Biochemist: How does a binder grip a site of strands and loops where greasy side chains sit among charged ones, and backbone groups need hydrogen-bond partners? The target is a putative amidophosphoribosyltransferase from Lewinellaceae, possibly one domain of it, and the binder is a nanobody.

Target: MEVKIACPKCDWEPDGHKHWICDNCSTVFDTFETTGICPSCKKQFKDTECISCTKLSPHLDWYRNLDDWLMEQLAKIRERILADTE

Starting nanobody: EVQLVESGGRLVRTGGSLRLSCAASGFTSSTYIMGWFRQAPGKEREVVAAINGKTGLTHHASFVKGRFTISRDNAKNTVYLQMNSLKPEDTAVYYCAAHDPSSGDTLRGFAYWGQGTQVTVSS

A model of the two together, with the target as the first chain:
Amino acid sequence: MEVKIACPKCDWEPDGHKHWICDNCSTVFDTFETTGICPSCKKQFKDTECISCTKLSPHLDWYRNLDDWLMEQLAKIRERILADTE
Amino acid sequence: EVQLVESGGRLVRTGGSLRLSCAASGFTSSTYIMGWFRQAPGKEREVVAAINGKTGLTHHASFVKGRFTISRDNAKNTVYLQMNSLKPEDTAVYYCAAHDPSSGDTLRGFAYWGQGTQVTVSS
Repeated sequence: MEVKIACPKCDWEPDGHKHWICDNCSTVFDTFETTGICPSCKKQFKDTECISCTKLSPHLDWYRNLDDWLMEQLAKIRERILADTE
Repeated sequence: EVQLVESGGRLVRTGGSLRLSCAASGFTSSTYIMGWFRQAPGKEREVVAAINGKTGLTHHASFVKGRFTISRDNAKNTVYLQMNSLKPEDTAVYYCAAHDPSSGDTLRGFAYWGQGTQVTVSS
């Protein structure tokens, strides 16, 4: 299972360019390199505007298969803990 | 209606200087974040600099740090880009852009764009 990054509403995939701006410190950055955190002032943002369709979505909703990936990782950690306990 | 009009682009020699201007109307630029972008032929548009109109805080791209300076004159509702030590690779169309920072925890791009002004740097 792999995580894919795409707009939840129009499927636009981030292109690696700096499109987003921190309203606190004016840094322009690629929010998908920093998981929604300004790299300069560390302000965390919850919603991200799609450059293609201009609609807002919660930043975490951009990460497709994230819930399934996380459940898979937790299952691996649980297996490791149970093995160590025995 | 929000309008941004760039001016000052022209042909200059390598090592020369230019100042670009962006006149804003239909909004008070001191409440917006203003930016300069550029696009060279065959390349994607890239950020050059940004300034928070209210706080005066600035951001400059690493490739122009020390050579270009963004500034503002709130009385004239105008933003400037001072470009020094120009190189042929600075040849591009330069765009002024504006962003309304009214959203709290939301990340947005720039919503308003000017028409662009051509800067050409000859060897």

Structural biologist: It has to cover nonpolar surface without stranding polar groups. Every structure and binding change here is computed, and none is measured. Numbering runs sequentially along each chain, with no antibody scheme. Each round is compared with the reference, the best design so far.

Biochemist: What does threonine 106 to leucine do, in the binder's CDR3 loop?

Structural biologist: The start has no reliable placement on the target, so Thr106 has no assignable partners. Predicted binding is reduced, and the placement stays uncertain.

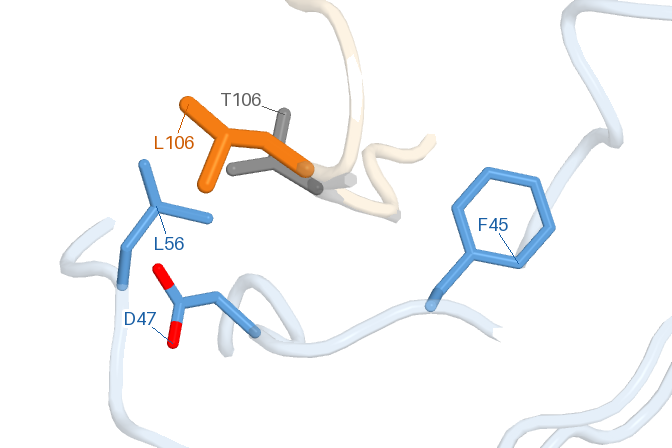
Threonine 106 to leucine, with the old side chain gray, the new one orange, and target Phe45, Asp47 and Leu56 blue. The close-ups each come from a single predicted structure, whose polar contacts are dashed; only those that persist from model to model count as bonds in the text.

Biochemist: And an aromatic ring, threonine 106 to phenylalanine?

Structural biologist: That is also expected to hurt. Neither version docks clearly enough to show why.

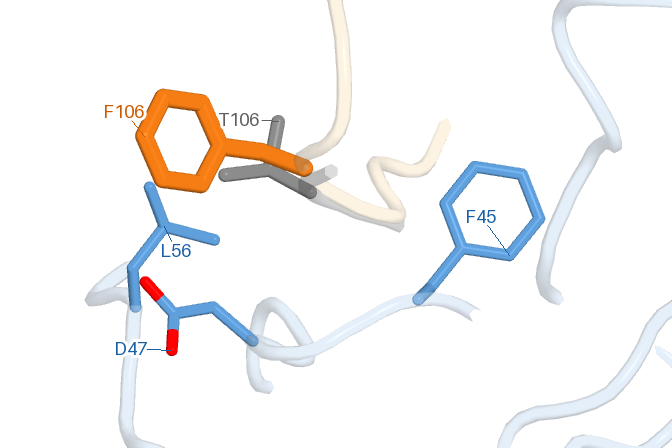
Threonine 106 to phenylalanine, with target Phe45, Asp47 and Leu56.

Biochemist: What about something flexible, threonine 106 to methionine?

Structural biologist: Predicted binding is again reduced, with no dependable contacts. Perhaps this position prefers a small or polar residue.

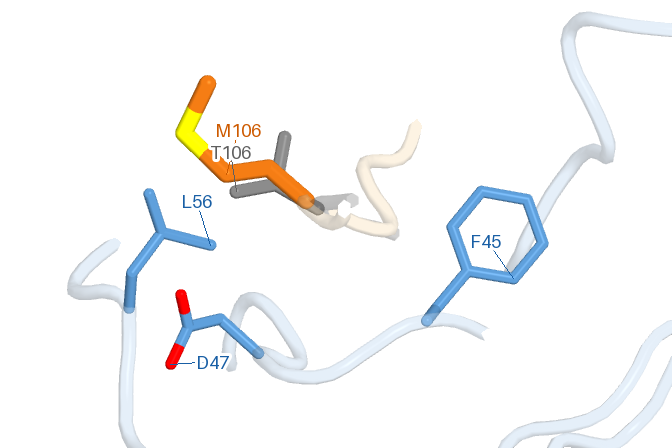
Threonine 106 to methionine, with target Phe45, Asp47 and Leu56.

Biochemist: Further along CDR3, arginine 108 to leucine?

Structural biologist: The arginine's partners are unknown here. The replacement is expected to hurt. It removes a positive charge, but I cannot tie that to a contact.

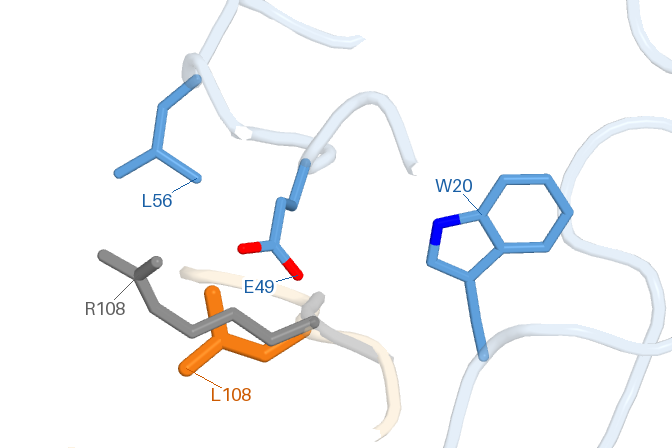
Arginine 108 to leucine, with target Trp20, Glu49 and Leu56.

Biochemist: Next door, leucine 107 to glutamine?

Structural biologist: The leucine cannot be placed either. Predicted binding is essentially unchanged and the docking still unresolved, so the start remains the reference.

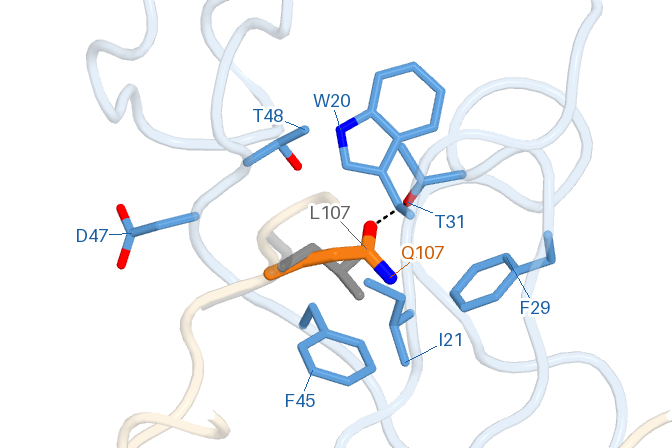
Leucine 107 to glutamine, with target residues including Trp20, Ile21 and Phe45.

Biochemist: How does glycine 109 to tyrosine fare?

Structural biologist: This CDR3 glycine has no trustworthy contacts, and predicted binding is reduced on replacing it. A ring might crowd or stiffen the loop, though no reliable structure shows that.

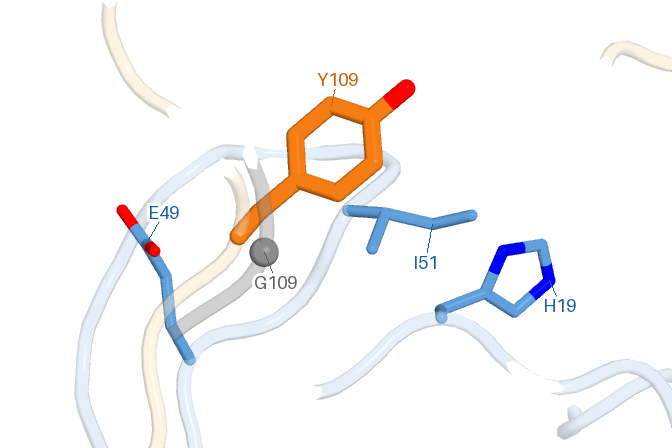
Glycine 109 to tyrosine, with target His19, Glu49 and Ile51.

Biochemist: Over in the binder's CDR2, isoleucine 51 to glutamine?

Structural biologist: The isoleucine has no defined partners. Predicted binding is greatly improved, and this becomes the reference. The nanobody now takes a definite position, yet its Gln51 only grazes target Ser26. That hardly explains the gain, so the effect may be indirect, through the shape of CDR2.

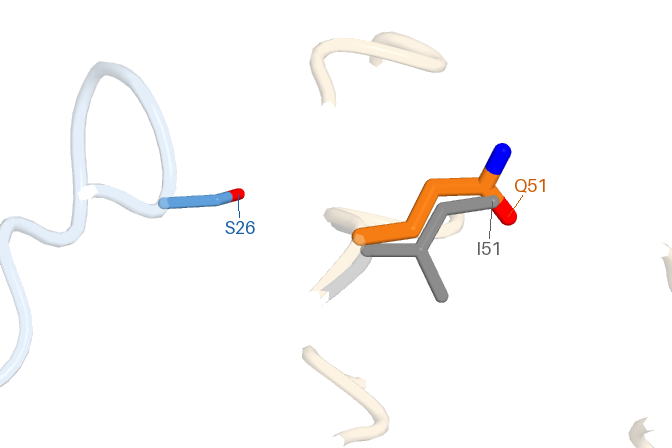
Isoleucine 51 to glutamine, with target Ser26.

Biochemist: With Gln51 kept, what about histidine 59 to threonine in CDR2?

Structural biologist: His59 rests against target Thr27 and Val28. The replacement is expected to hurt. Threonine only brushes those two and Ser26, so it is probably too short. Binder Asn52 and Leu57 also lose hydrogen bonds to the target, and binder Glu44 approaches the like-charged target Asp15.

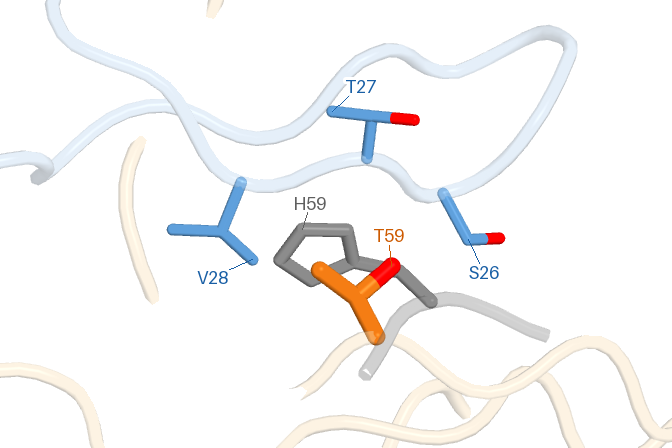
Histidine 59 to threonine, with target Ser26, Thr27 and Val28.

Biochemist: And threonine 106 to isoleucine?

Structural biologist: Thr106 now lies against target Asp47 and Leu56. Predicted binding is reduced. Isoleucine keeps both contacts, and binder Glu44 even gains a hydrogen bond to target His17, so the contacts offer no explanation. Like the earlier replacements here, it adds bulk and removes a hydroxyl, and either could matter.

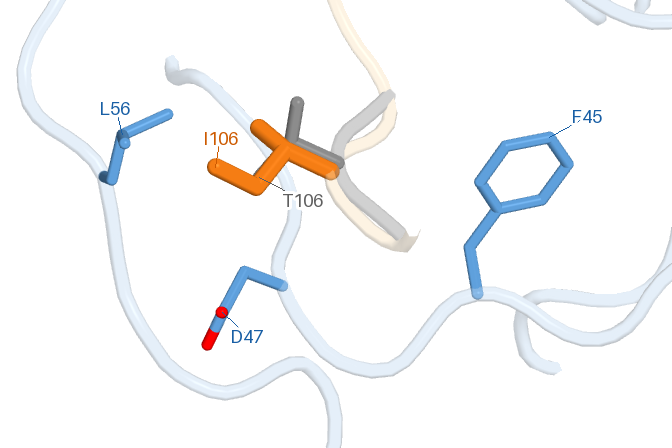
Threonine 106 to isoleucine, with target Phe45, Asp47 and Leu56.

Biochemist: Beside it in CDR3, aspartate 105 to glutamine?

Structural biologist: Asp105 leans on target Lys46, forms a salt bridge with it, and pairs backbone to backbone with Lys46 and Asp47. Predicted binding is improved, making this the reference. The binder shifts, and Gln105 pairs its backbone with that of target Ile21, hydrogen-bonds to the backbones of Asp47 and Glu49, and lies against Glu49. Binder Asn52 and Thr55 gain bonds to the backbone of target Asn24, while binder Glu44, Leu57 and Gly104 lose contacts. A neutral amide can donate hydrogen bonds, and plausibly suits these acidic neighbors better than a carboxylate.

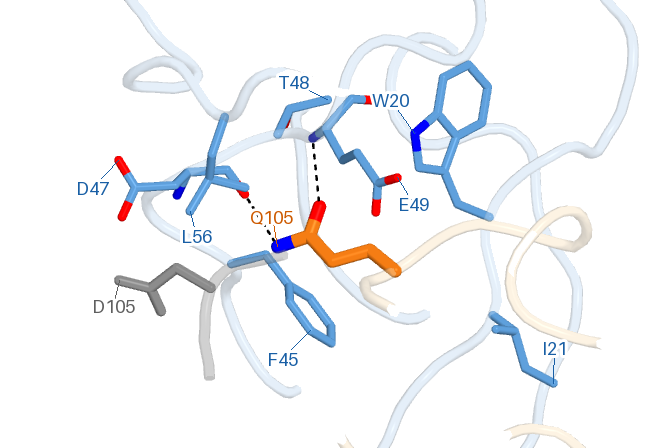
Aspartate 105 to glutamine, the old binder laid onto the new pose, with target residues including Ile21, Asp47 and Glu49.

Biochemist: Carrying Gln51 and Gln105, what does leucine 107 to tyrosine do?

Structural biologist: Leu107 nestles against target His19, Ile21 and Val28, and pairs its backbone with that of His19. Predicted binding is sharply reduced. No reliable docking remains, perhaps because the ring cannot fit that space.

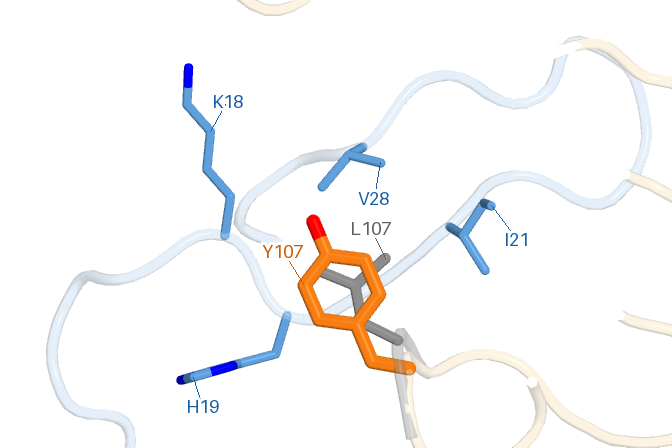
Leucine 107 to tyrosine, with target Lys18, His19, Ile21 and Val28.

Biochemist: And leucine 107 to methionine, against the same patch?

Structural biologist: It too is expected to hurt badly, and the placement again becomes uncertain. Being greasy and similar in size seems insufficient, so leucine's branched shape may matter.

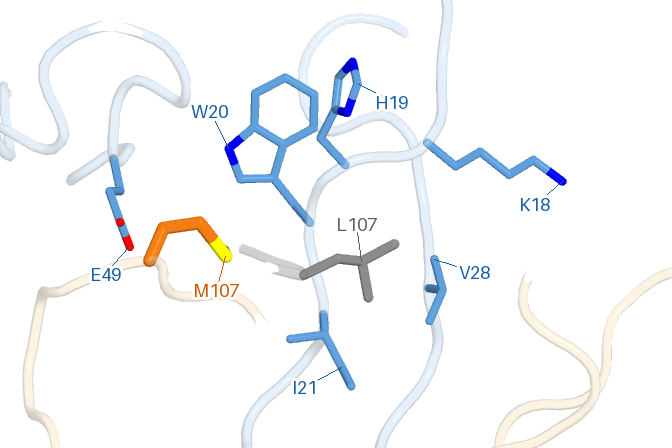
Leucine 107 to methionine, laid onto the earlier design's pose, with target residues including His19, Ile21 and Val28.

Biochemist: How does histidine 59 to threonine behave in this reference?

Structural biologist: Here His59 covers target Ser26, Thr27 and Val28. Predicted binding is greatly reduced. Threonine merely skims them, the binder moves, and its Arg108 loses a hydrogen bond to the backbone of target Ile51. Histidine's broad ring may steady the whole arrangement.

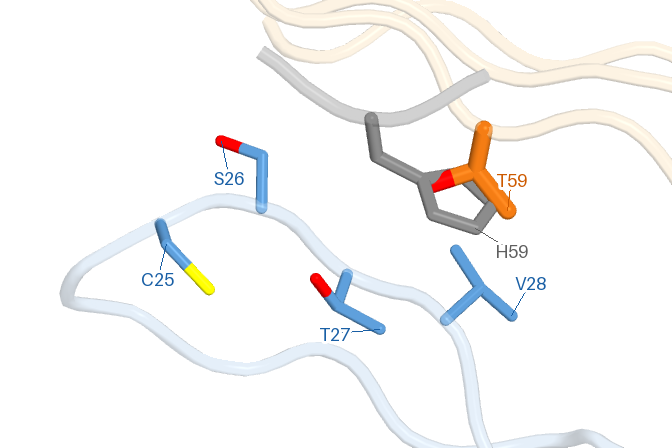
Histidine 59 to threonine, with target Cys25, Ser26, Thr27 and Val28.

Biochemist: And arginine 108 to leucine in this setting?

Structural biologist: Arg108 lies along target Ile51 and bonds to its backbone. The replacement is expected to hurt severely, leaving no dependable placement. Leucine's side chain cannot donate that hydrogen bond, which may be part of the cost.

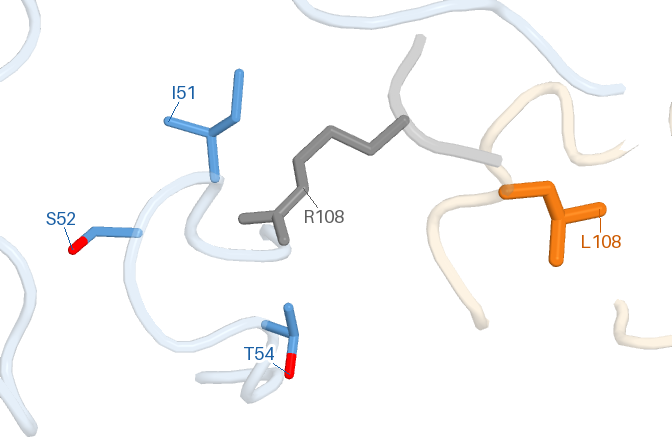
Arginine 108 to leucine, laid onto the earlier design's pose, with target Ile51, Ser52 and Thr54.

Biochemist: In the binder's CDR2, asparagine 52 to serine?

Structural biologist: Asn52 bonds to the backbones of target Asp23 and Asn24, touches Asn24, and uses its own backbone to bond to Ser26. The replacement is expected to help, and joins the reference. Serine gives up the Asp23 bond, keeps the others and settles against target Cys25. The backbones of binder Ala50 and Leu57 gain bonds to target Ser26, and binder Thr55 rests on Asn24. The smaller side chain probably lets CDR2 sit closer.

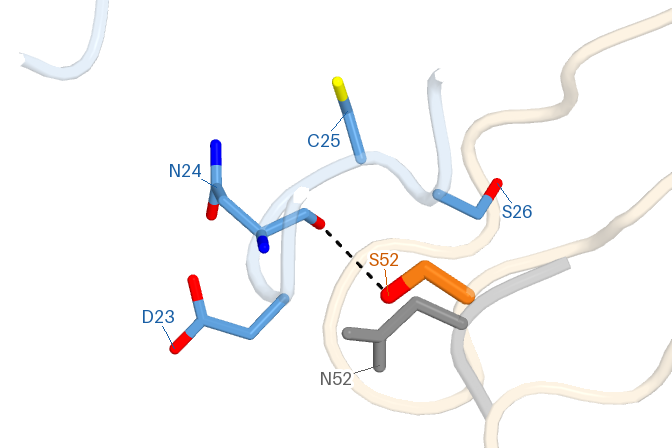
Asparagine 52 to serine, with target Asp23, Asn24, Cys25 and Ser26.

Biochemist: With that serine kept, leucine 107 to alanine?

Structural biologist: Leu107 still meets target His19, Ile21 and Val28. Predicted binding is reduced by a wide margin. The binder shifts, putting Ala107 against target Trp20 and Phe45, with backbone bonds to Asp47 and Glu49. Other contacts appear, but binder Ala50 and Ser52 lose some of theirs. A methyl group is probably too small to hold leucine's place.

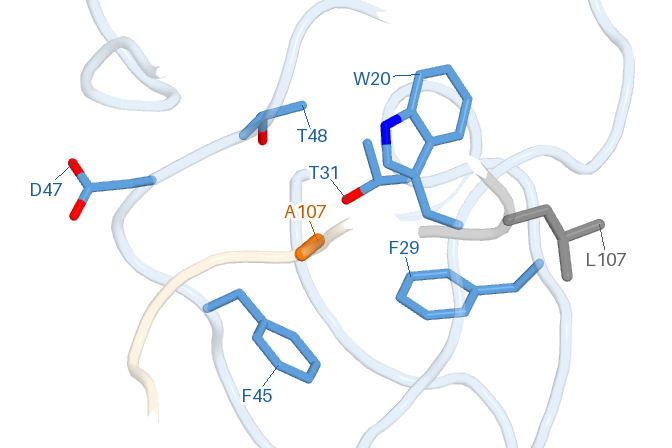
Leucine 107 to alanine, the old binder laid onto the new pose, with target residues including Trp20, Phe45 and Asp47.

Biochemist: Which design comes out best overall?

Structural biologist: The one combining isoleucine 51 to glutamine, asparagine 52 to serine and aspartate 105 to glutamine. Its predicted binding is greatly improved over the start, though the modelled interface is only moderately confident.

Its sequence: EVQLVESGGRLVRTGGSLRLSCAASGFTSSTYIMGWFRQAPGKEREVVAAQSGKTGLTHHASFVKGRFTISRDNAKNTVYLQMNSLKPEDTAVYYCAAHDPSSGQTLRGFAYWGQGTQVTVSS

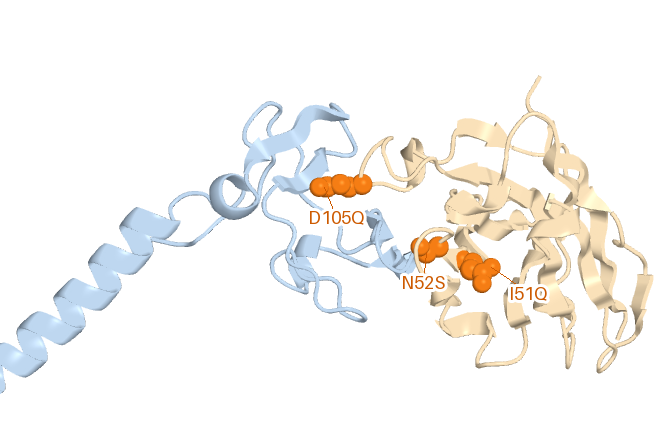
The whole final complex, target pale blue and binder pale orange, with side chains that differ from the start as orange spheres.

Biochemist: So what does this target want from a binder?

Structural biologist: The predictions favor hydrogen bonds to the target's backbone around a closely fitted nonpolar patch at its Ile21 and Val28. Binder Leu107 covers that patch, supported by Ile33, Val47 and Phe110, whose roles no replacement tests. In CDR3 they favor a neutral amide at 105 beside target Asp47 and Glu49, the small polar threonine at 106, and arginine at 108 reaching target Ile51. In CDR2 they favor glutamine at 51, for unclear reasons, a compact serine at 52 near target Asn24 to Ser26, and histidine at 59 across Ser26 to Val28. They argue against larger greasy residues at 106, tyrosine at 109, a shorter side chain at 59, leucine at 108, and changing the size or shape of Leu107 once it is seated.